The target is the archaeal sulfur reduction protein DsrE. Its binding site spans strands, neighboring loops and helices, and mixes charged side chains with hydrophobic ones.

Target sequence: MTRTLTILLTRGPYVSEAADMAMKTALAARRRGYDVNIFLYLDGAWVSHIVGEKDYNNPGEWLRSAIKRGARVDQCERCTEARDLHQGDINEGIDISGSFRFIDMMSASDRVLTFGG

Starting nanobody (VHH): QVQLVESGGGMVQPGGSLRLSCAASGFTFSNYRMSWVRRAPGKGPEWVSTINSAGNQIDYADSVKGRFTISRDNAKNTLYLQMNSLKPEDTALYYCAKDVSRRNLESGYWGQGTQVTVSS

Predicted starting complex, target first:
């Protein structure tokens, strides 16, 4: 029986460890065989914008790794529009969606972890 | 403005096949999860299938699993539903939908629908 973990990220990268820990937790859970959902909300949406390669470990790199391993990633549409993130500004494999998608994720999950604050 | 235009419906005998198409415009289709939803006569909406933006994460309602195949062509902004082994209970108006939730199907954007009728 596969367990489902949902991760809500509300705080941006590079202002605390929240985004780092959220993305690392998602990747670790995928490696352990959990079904993983990630919802990028508020400033968490900025992780999607880390599209370039860096010479240091970063939340965008971990997010892309989690997606490659099958994590389901949705990002708040309103949060995306508010930050002027357009076509080409966001890592591939992220679905833009409304708040009802997050409710679906929570309802389908065994555990929900929130990273923010 | 979001526009979703379904086509490909029709009448078929039980056991037959149909392929539905949905032309999408007014948004960046390749960034959005897309769904098929249906309404049988006199009934409320029923979620049928969902496909993620990349096309590699797909879910089906139990009632259609193994018989229906959802797919998308992001270069053509088109969503598809291949329906095989059709049954009379599949008779419904089929809608292409954006931003729907399985728990609140009416929260999203729907096309006008295409009628599928499976005659006994």
């Amino acid at each position: 029986m596969t367990r489902t973990l949902t991760i809500l990220l509300t705080r941006g990268p590079y202002v605390s460890e929240a985004a780092d820990m959220a993305m690392k937790t998602a990747l670790a859970a995928r490696r352990r065989g959990y079904d993983v959902n990630i919802f990028l909300y508020l400033d968490g949406a900025w992780v999607s914008h880390i599209v370039g390669e860096k010479d240091y470990n970063n939340p965008g790199e971990w997010l892309r790794s989690a997606i490659k391993r099958g994590a389901r990633v949705d990002q708040c549409e309103r949060c995306t529009e508010a930050r002027d993130l357009h076509q080409g500004d966001i890592n591939e494999g992220i679905d833009i969606s409304g708040s009802f998608r997050f409710i679906d994720m929570m309802s389908a999950s065994d555990r929900v972890l929130t990273f923010g604050g | 403005q979001v526009q979703l235009v379904e086509s490909g419906g029709g009448m078929v005998q039980p056991g037959g096949s149909l392929r539905l198409s949905c032309a999408a415009s007014g948004f960046t289709f390749s960034n959005y999860r897309m769904s098929w939803v249906r309404r049988a006569p006199g009934k409320g909406p029923e979620w049928v299938s969902t496909i993620n933006s990349a096309g590699n994460q797909i879910d089906y309602a139990d009632s259609v699993k193994g018989r229906f195949t959802i797919s998308r062509d992001n270069a053509k902004n088109t969503l598809y539903l291949q329906m095989n082994s059709l049954k009379p209970e599949d008779t419904a108006l089929y809608y292409c939908a954006k931003d729907v939730s399985r728990r609140n199907l009416e929260s999203g954007y729907w096309g006008q629908g295409t009628q599928v009728t499976v005659s006994s």

All structures and binding outcomes here are computational predictions, and none comes from an assay. Residues are numbered sequentially along each chain, not by an antibody scheme.

In the starting design, which was the first lead, CDR1 and CDR2 met the target's strand residues R72, D74, D95 and I96. CDR3 reached its helical residues E77, F100, D104 and S107.

## Candidate 1: N52Q

For the N52Q variant, predicted binding strength held level. In CDR2, N52 had only grazed target D95, whereas the longer glutamine hydrogen-bonded to it and lay against it. Losses elsewhere, including the salt bridge from binder K98 to target E77, may have offset the gain. The substitution was not kept.

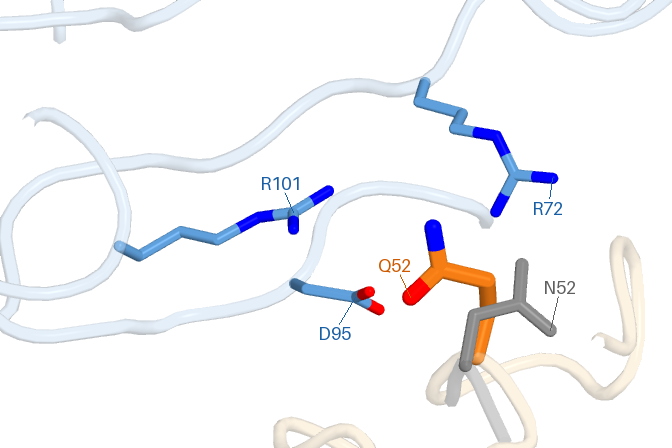
N52Q beside target R72, D95 and R101, with the old side chain in gray, the new one in orange and target residues in blue. Here and below, any dashes link polar atoms that lie close in one sampled model; the text counts only contacts that most of the models share.

## Candidate 2: S53D

With S53D in place, the nanobody was predicted to bind far worse. S53 in CDR2 had hydrogen-bonded to target D95 through both backbone and side chain. The variant could not be placed reliably and was dropped. Crowding and repulsion between neighboring carboxylates were plausible causes.

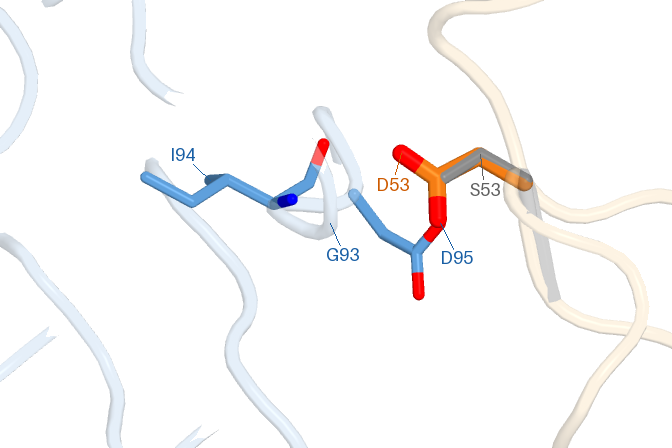
S53D laid onto the earlier design's pose, with target G93, I94 and D95.

## Candidate 3: K98W+D99S

The modelled interface after K98W+D99S was much less stable, and the current lead stood. In CDR3, K98 had formed a salt bridge with target E77, while D99 held a like charge near that glutamate. The pair removed both charges and added a bulky ring. No dependable pose emerged, and neither substitution could be blamed alone.

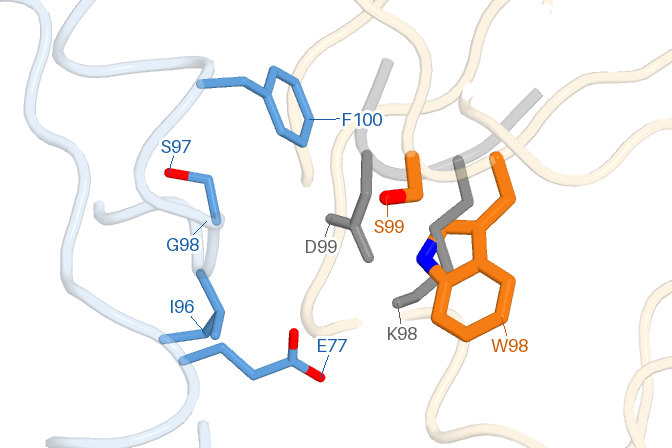
K98W+D99S with target E77, I96, S97, G98 and F100.

## Candidate 4: Q57N+N104Y

For Q57N+N104Y, computed binding stayed about the same. The shorter N57 in CDR2 still rested on target R72 but lost the hydrogen bond to the A71 backbone. Y104 in CDR3 lay against target F100, as asparagine had. Both positions appeared to have some latitude, but neither substitution was carried forward.

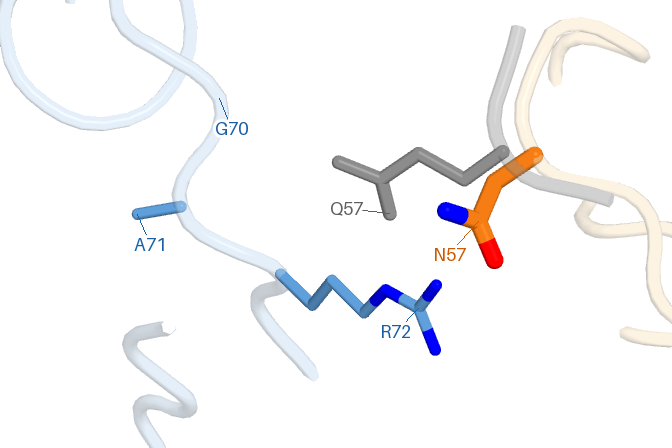
Q57N with target G70, A71 and R72.

## Candidate 5: R33K

With R33K in CDR1, the nanobody was expected to bind about as well as the current lead, which stayed in place. Lysine preserved the salt bridges to target D74 and D95 and still sat near the like charge of target R101. Either basic side chain seemed to suit this acidic patch.

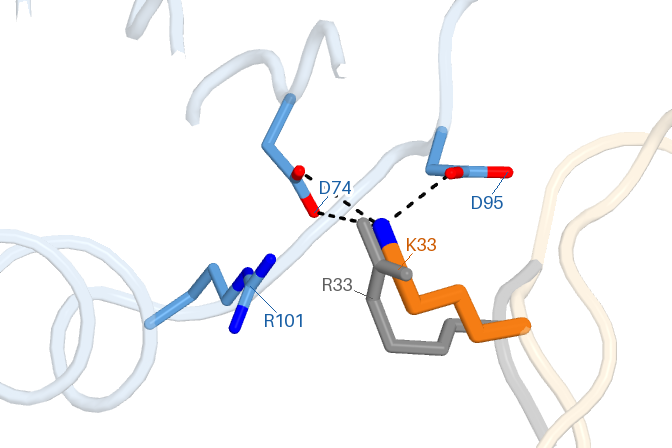
R33K with target D74, D95 and R101.

## Candidate 6: S53G

The interface after S53G was predicted to be more stable, and this candidate became the current lead. Glycine gave up the side-chain hydrogen bond to target D95 and kept the backbone one. The contacts alone did not explain the gain, though extra room or backbone freedom may have let CDR2 settle more comfortably against the strand.

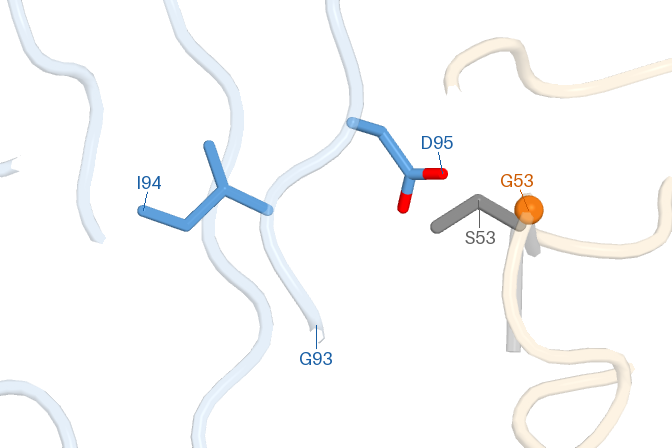
S53G with target G93, I94 and D95.

## Candidate 7: G53N+E106Y

For G53N+E106Y, predicted binding strength fell sharply, and the pair was discarded. N53 kept the backbone bond to target D95, pressed against that residue and added a hydrogen bond to the I94 backbone. Binder position 106 in CDR3 had no lasting target contact before or after. Strain at 53 or an indirect effect of the tyrosine could have outweighed the added contacts.

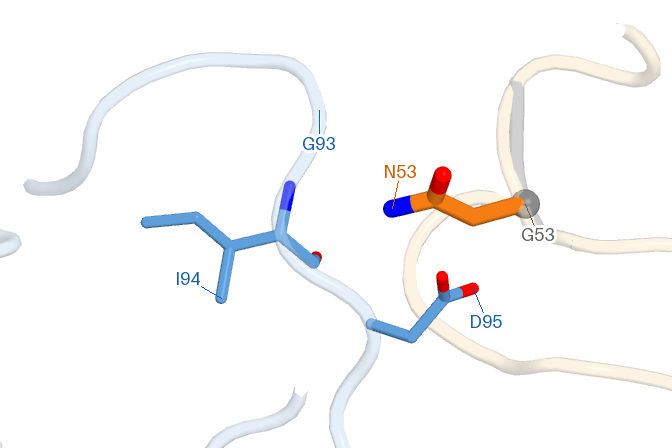
G53N with target G93, I94 and D95.

## Candidate 8: N31R

With N31R in place, the nanobody was predicted to bind better. N31 in CDR1 had made a backbone-to-backbone hydrogen bond with target I96. Arginine retained it, bonded to the backbones of target Q87, I90, N91 and I94 and to the Q87 side chain, and lay along Q87, I90 and I96.

Its long reach and hydrogen-donating guanidinium group probably suited the backbone carbonyls of this loop. N31R joined S53G in the current lead.

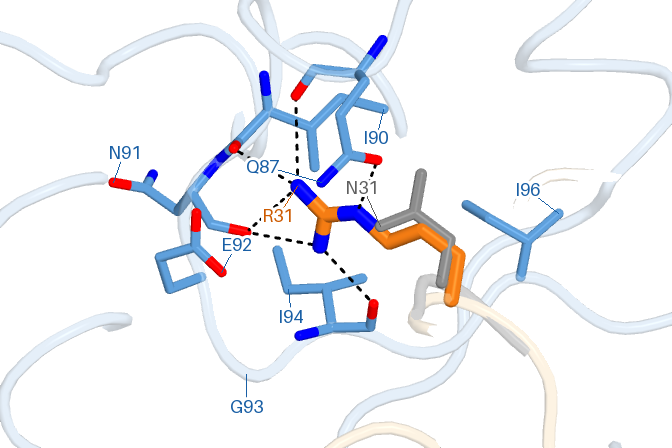
N31R with target Q87, I90, N91, I94 and I96.

## Candidate 9: R33H

The modelled interface after R33H was about as stable as before. Histidine replaced the salt bridges to target D74 and D95 with a hydrogen bond to D74 and packing against D95. The salt bridge from binder D59 to target R72 also disappeared, suggesting that these charge pairs were dispensable. The current lead kept R33.

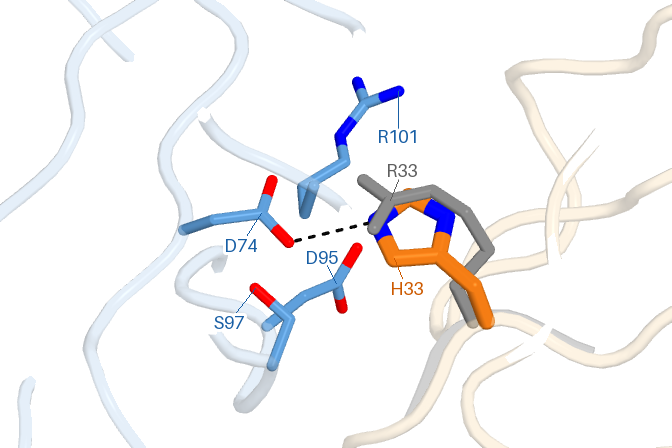
R33H with target D74, D95, S97 and R101.

## Candidate 10: V100P+S101R

For V100P+S101R, computed binding weakened greatly, and both were rejected. In CDR3, V100 had made no persistent contact, while S101 had touched target F100 and hydrogen-bonded to target D104. Proline may have distorted the loop, or arginine may not have fitted, but the variant gave no trustworthy pose to examine.

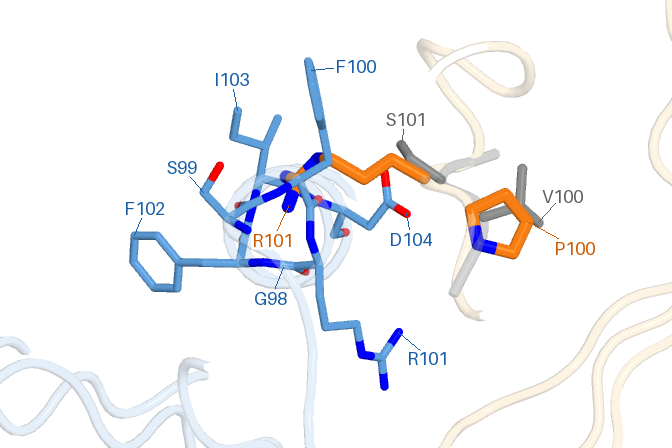
V100P+S101R laid onto the earlier design's pose, with target residues G98 through D104.

## Candidate 11: G55S+R103L

With G55S+R103L, predicted binding improved, and both entered the current lead. In CDR3, R103 had touched and hydrogen-bonded to target S107, whereas leucine packed against target I103. S55 in CDR2, like the glycine before it, made no regular target contact. The new hydrophobic pairing on the helix was a plausible explanation, although the two substitutions were not separated.

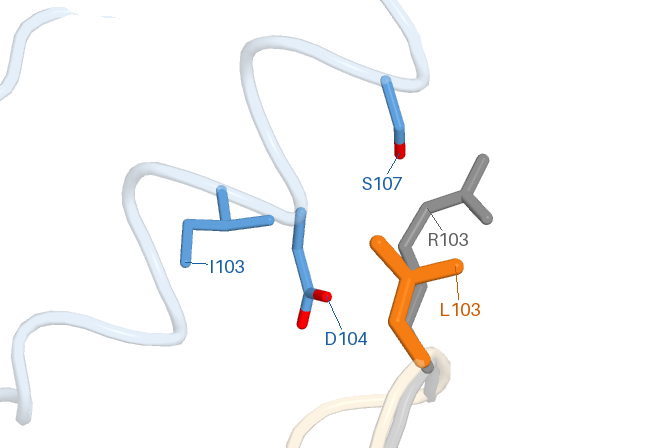
R103L with target I103, D104 and S107.

## Candidate 12: R33H

The interface after R33H, now made on the updated lead, was predicted to be about equally stable. Histidine exchanged the salt bridge with target D74 for hydrogen bonds to target D74 and R101. Elsewhere, binder N52 engaged target D95, while binder D99 lost target S97 and G98 and binder L103 lost target I103. These changes appeared to balance, and R33 was retained.

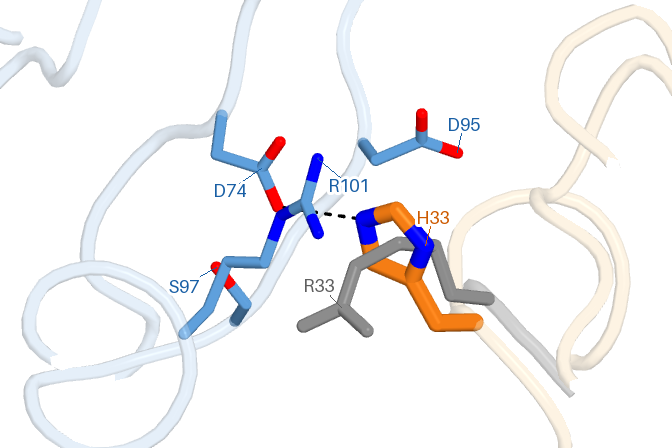
R33H among target D74, D95, S97 and R101.

## Candidate 13: G53R

For the G53R variant, predicted binding strength dropped steeply. Arginine kept the backbone bond to target D95 and leaned on that residue, but the pose shifted, and binder R31 lost its bonds to the backbones of target Q87 and I90. Together with the earlier variants at 53, this suggested that there was little room for a side chain. G53 stayed.

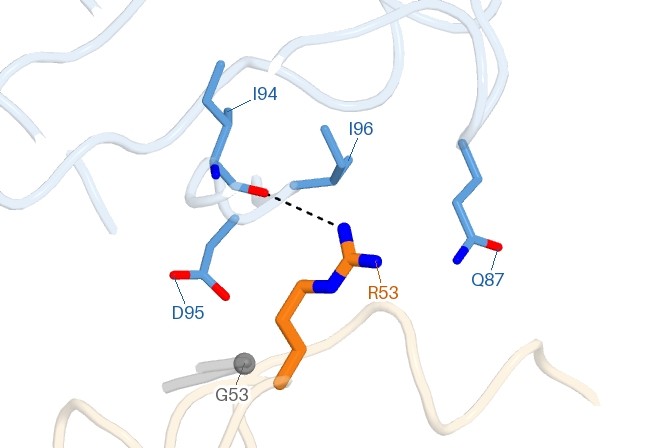
G53R with target Q87, I94, D95 and I96.

## Candidate 14: R31N+L103I

With R31N+L103I, the nanobody was expected to bind worse, and the current lead stood. N31 still engaged target I96 but lacked arginine's bonds to the backbones of Q87, I90, N91 and I94. Isoleucine at binder position 103 touched target I103 as leucine had. The contacts pointed toward position 31, though this pair alone could not establish that.

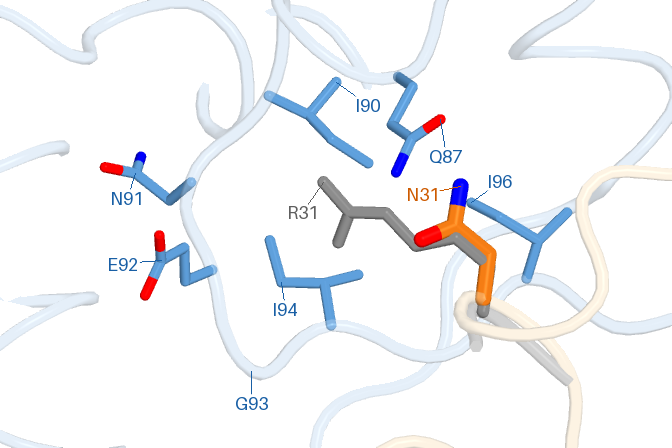
R31N with target Q87, I90, N91, I94 and I96.

## Candidate 15: S101G

The computed interface after S101G was less stable, so serine was kept. Glycine lost the hydrogen bond to target D104 and only brushed that residue and target F100. Binder D99 and L103 also lost contacts, but the same losses had been tolerated in candidate 12. The serine's own interactions therefore seemed to matter, perhaps along with its restraint on the loop.

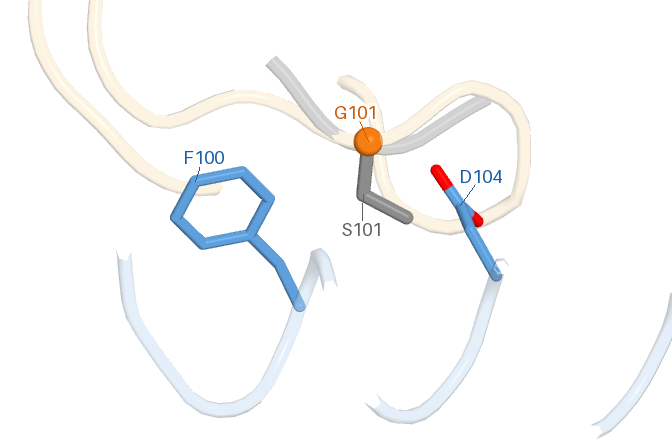
S101G with target F100 and D104.

## Candidate 16: T28S+R31F

For T28S+R31F, modelled binding was far weaker, and neither was adopted. S28 in CDR1 lost threonine's marginal contact with target Q87. F31 lay against target H86, Q87, I90 and I96 and kept the backbone bond to I96, but its ring could not donate arginine's hydrogen bonds. Packing seemed a poor replacement for them, although T28S may have contributed.

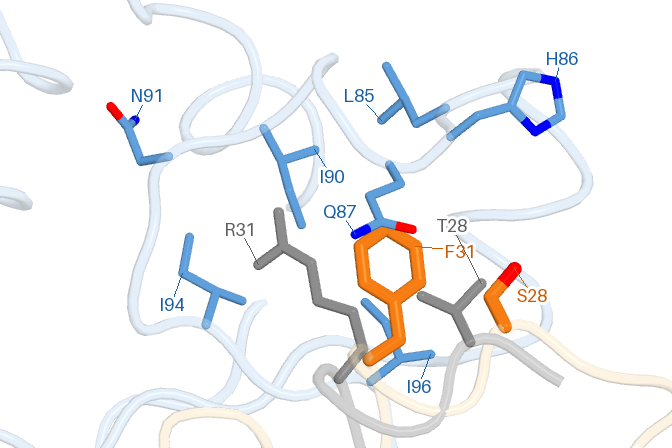
T28S+R31F with target H86, Q87, I90, N91, I94 and I96.

## Candidate 17: L103I

With L103I alone, the nanobody was predicted to bind about the same, and leucine stayed. Both side chains rested against target I103, so the helix appeared to accept either branching pattern. This also made R31N the likely cause of the decline in candidate 14.

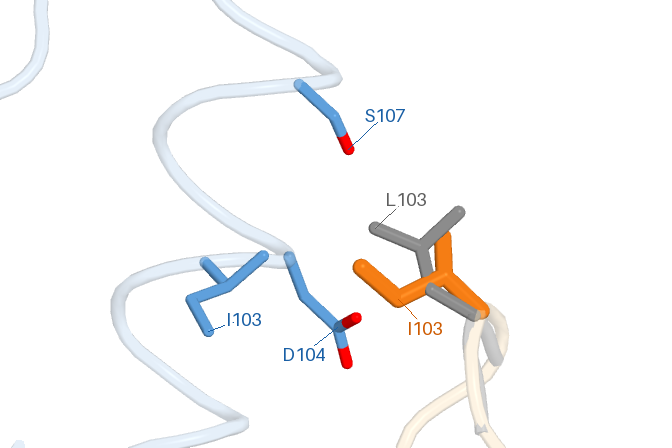
L103I with target I103, D104 and S107.

## The resulting design

The best design was candidate 11, carrying N31R+S53G+G55S+R103L. It was predicted to bind far better than the starting nanobody, and its interface was modelled with confidence.

Final sequence: QVQLVESGGGMVQPGGSLRLSCAASGFTFSRYRMSWVRRAPGKGPEWVSTINGASNQIDYADSVKGRFTISRDNAKNTLYLQMNSLKPEDTALYYCAKDVSRLNLESGYWGQGTQVTVSS

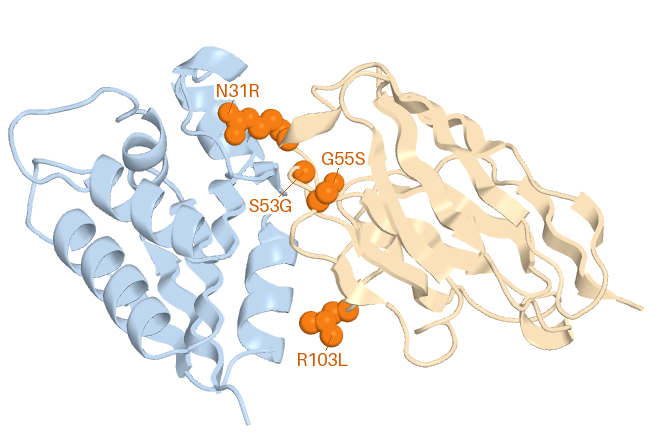
The whole final complex, with the target in pale blue, the binder in pale orange and side chains that differ from the start as orange spheres.

## What DsrE wants from a binder

The predictions favored arginine at binder position 31, where it could hydrogen-bond to the target backbone at Q87, I90, N91 and I94. They favored glycine at 53, which met target D95 through its backbone alone. In CDR3, they favored a small polar serine at 101 against target F100 and D104. Leucine or isoleucine at 103 suited target I103, though the gain with leucine came jointly with G55S.

The charged contacts were more forgiving. Binder position 33 accepted arginine, lysine or histidine, each able to engage target D74. Binder Y32 and K98 met target E77, and D59 met target R72, but each of those salt bridges was lost in some candidate without a net predicted cost.

The predictions argued against larger side chains at 53, giving up R31 and removing the serine at 101. They also disfavored K98W+D99S and V100P+S101R, which were tested only as pairs. Added contacts were no guarantee of better predicted binding, particularly where the binder's backbone already lay close to the target.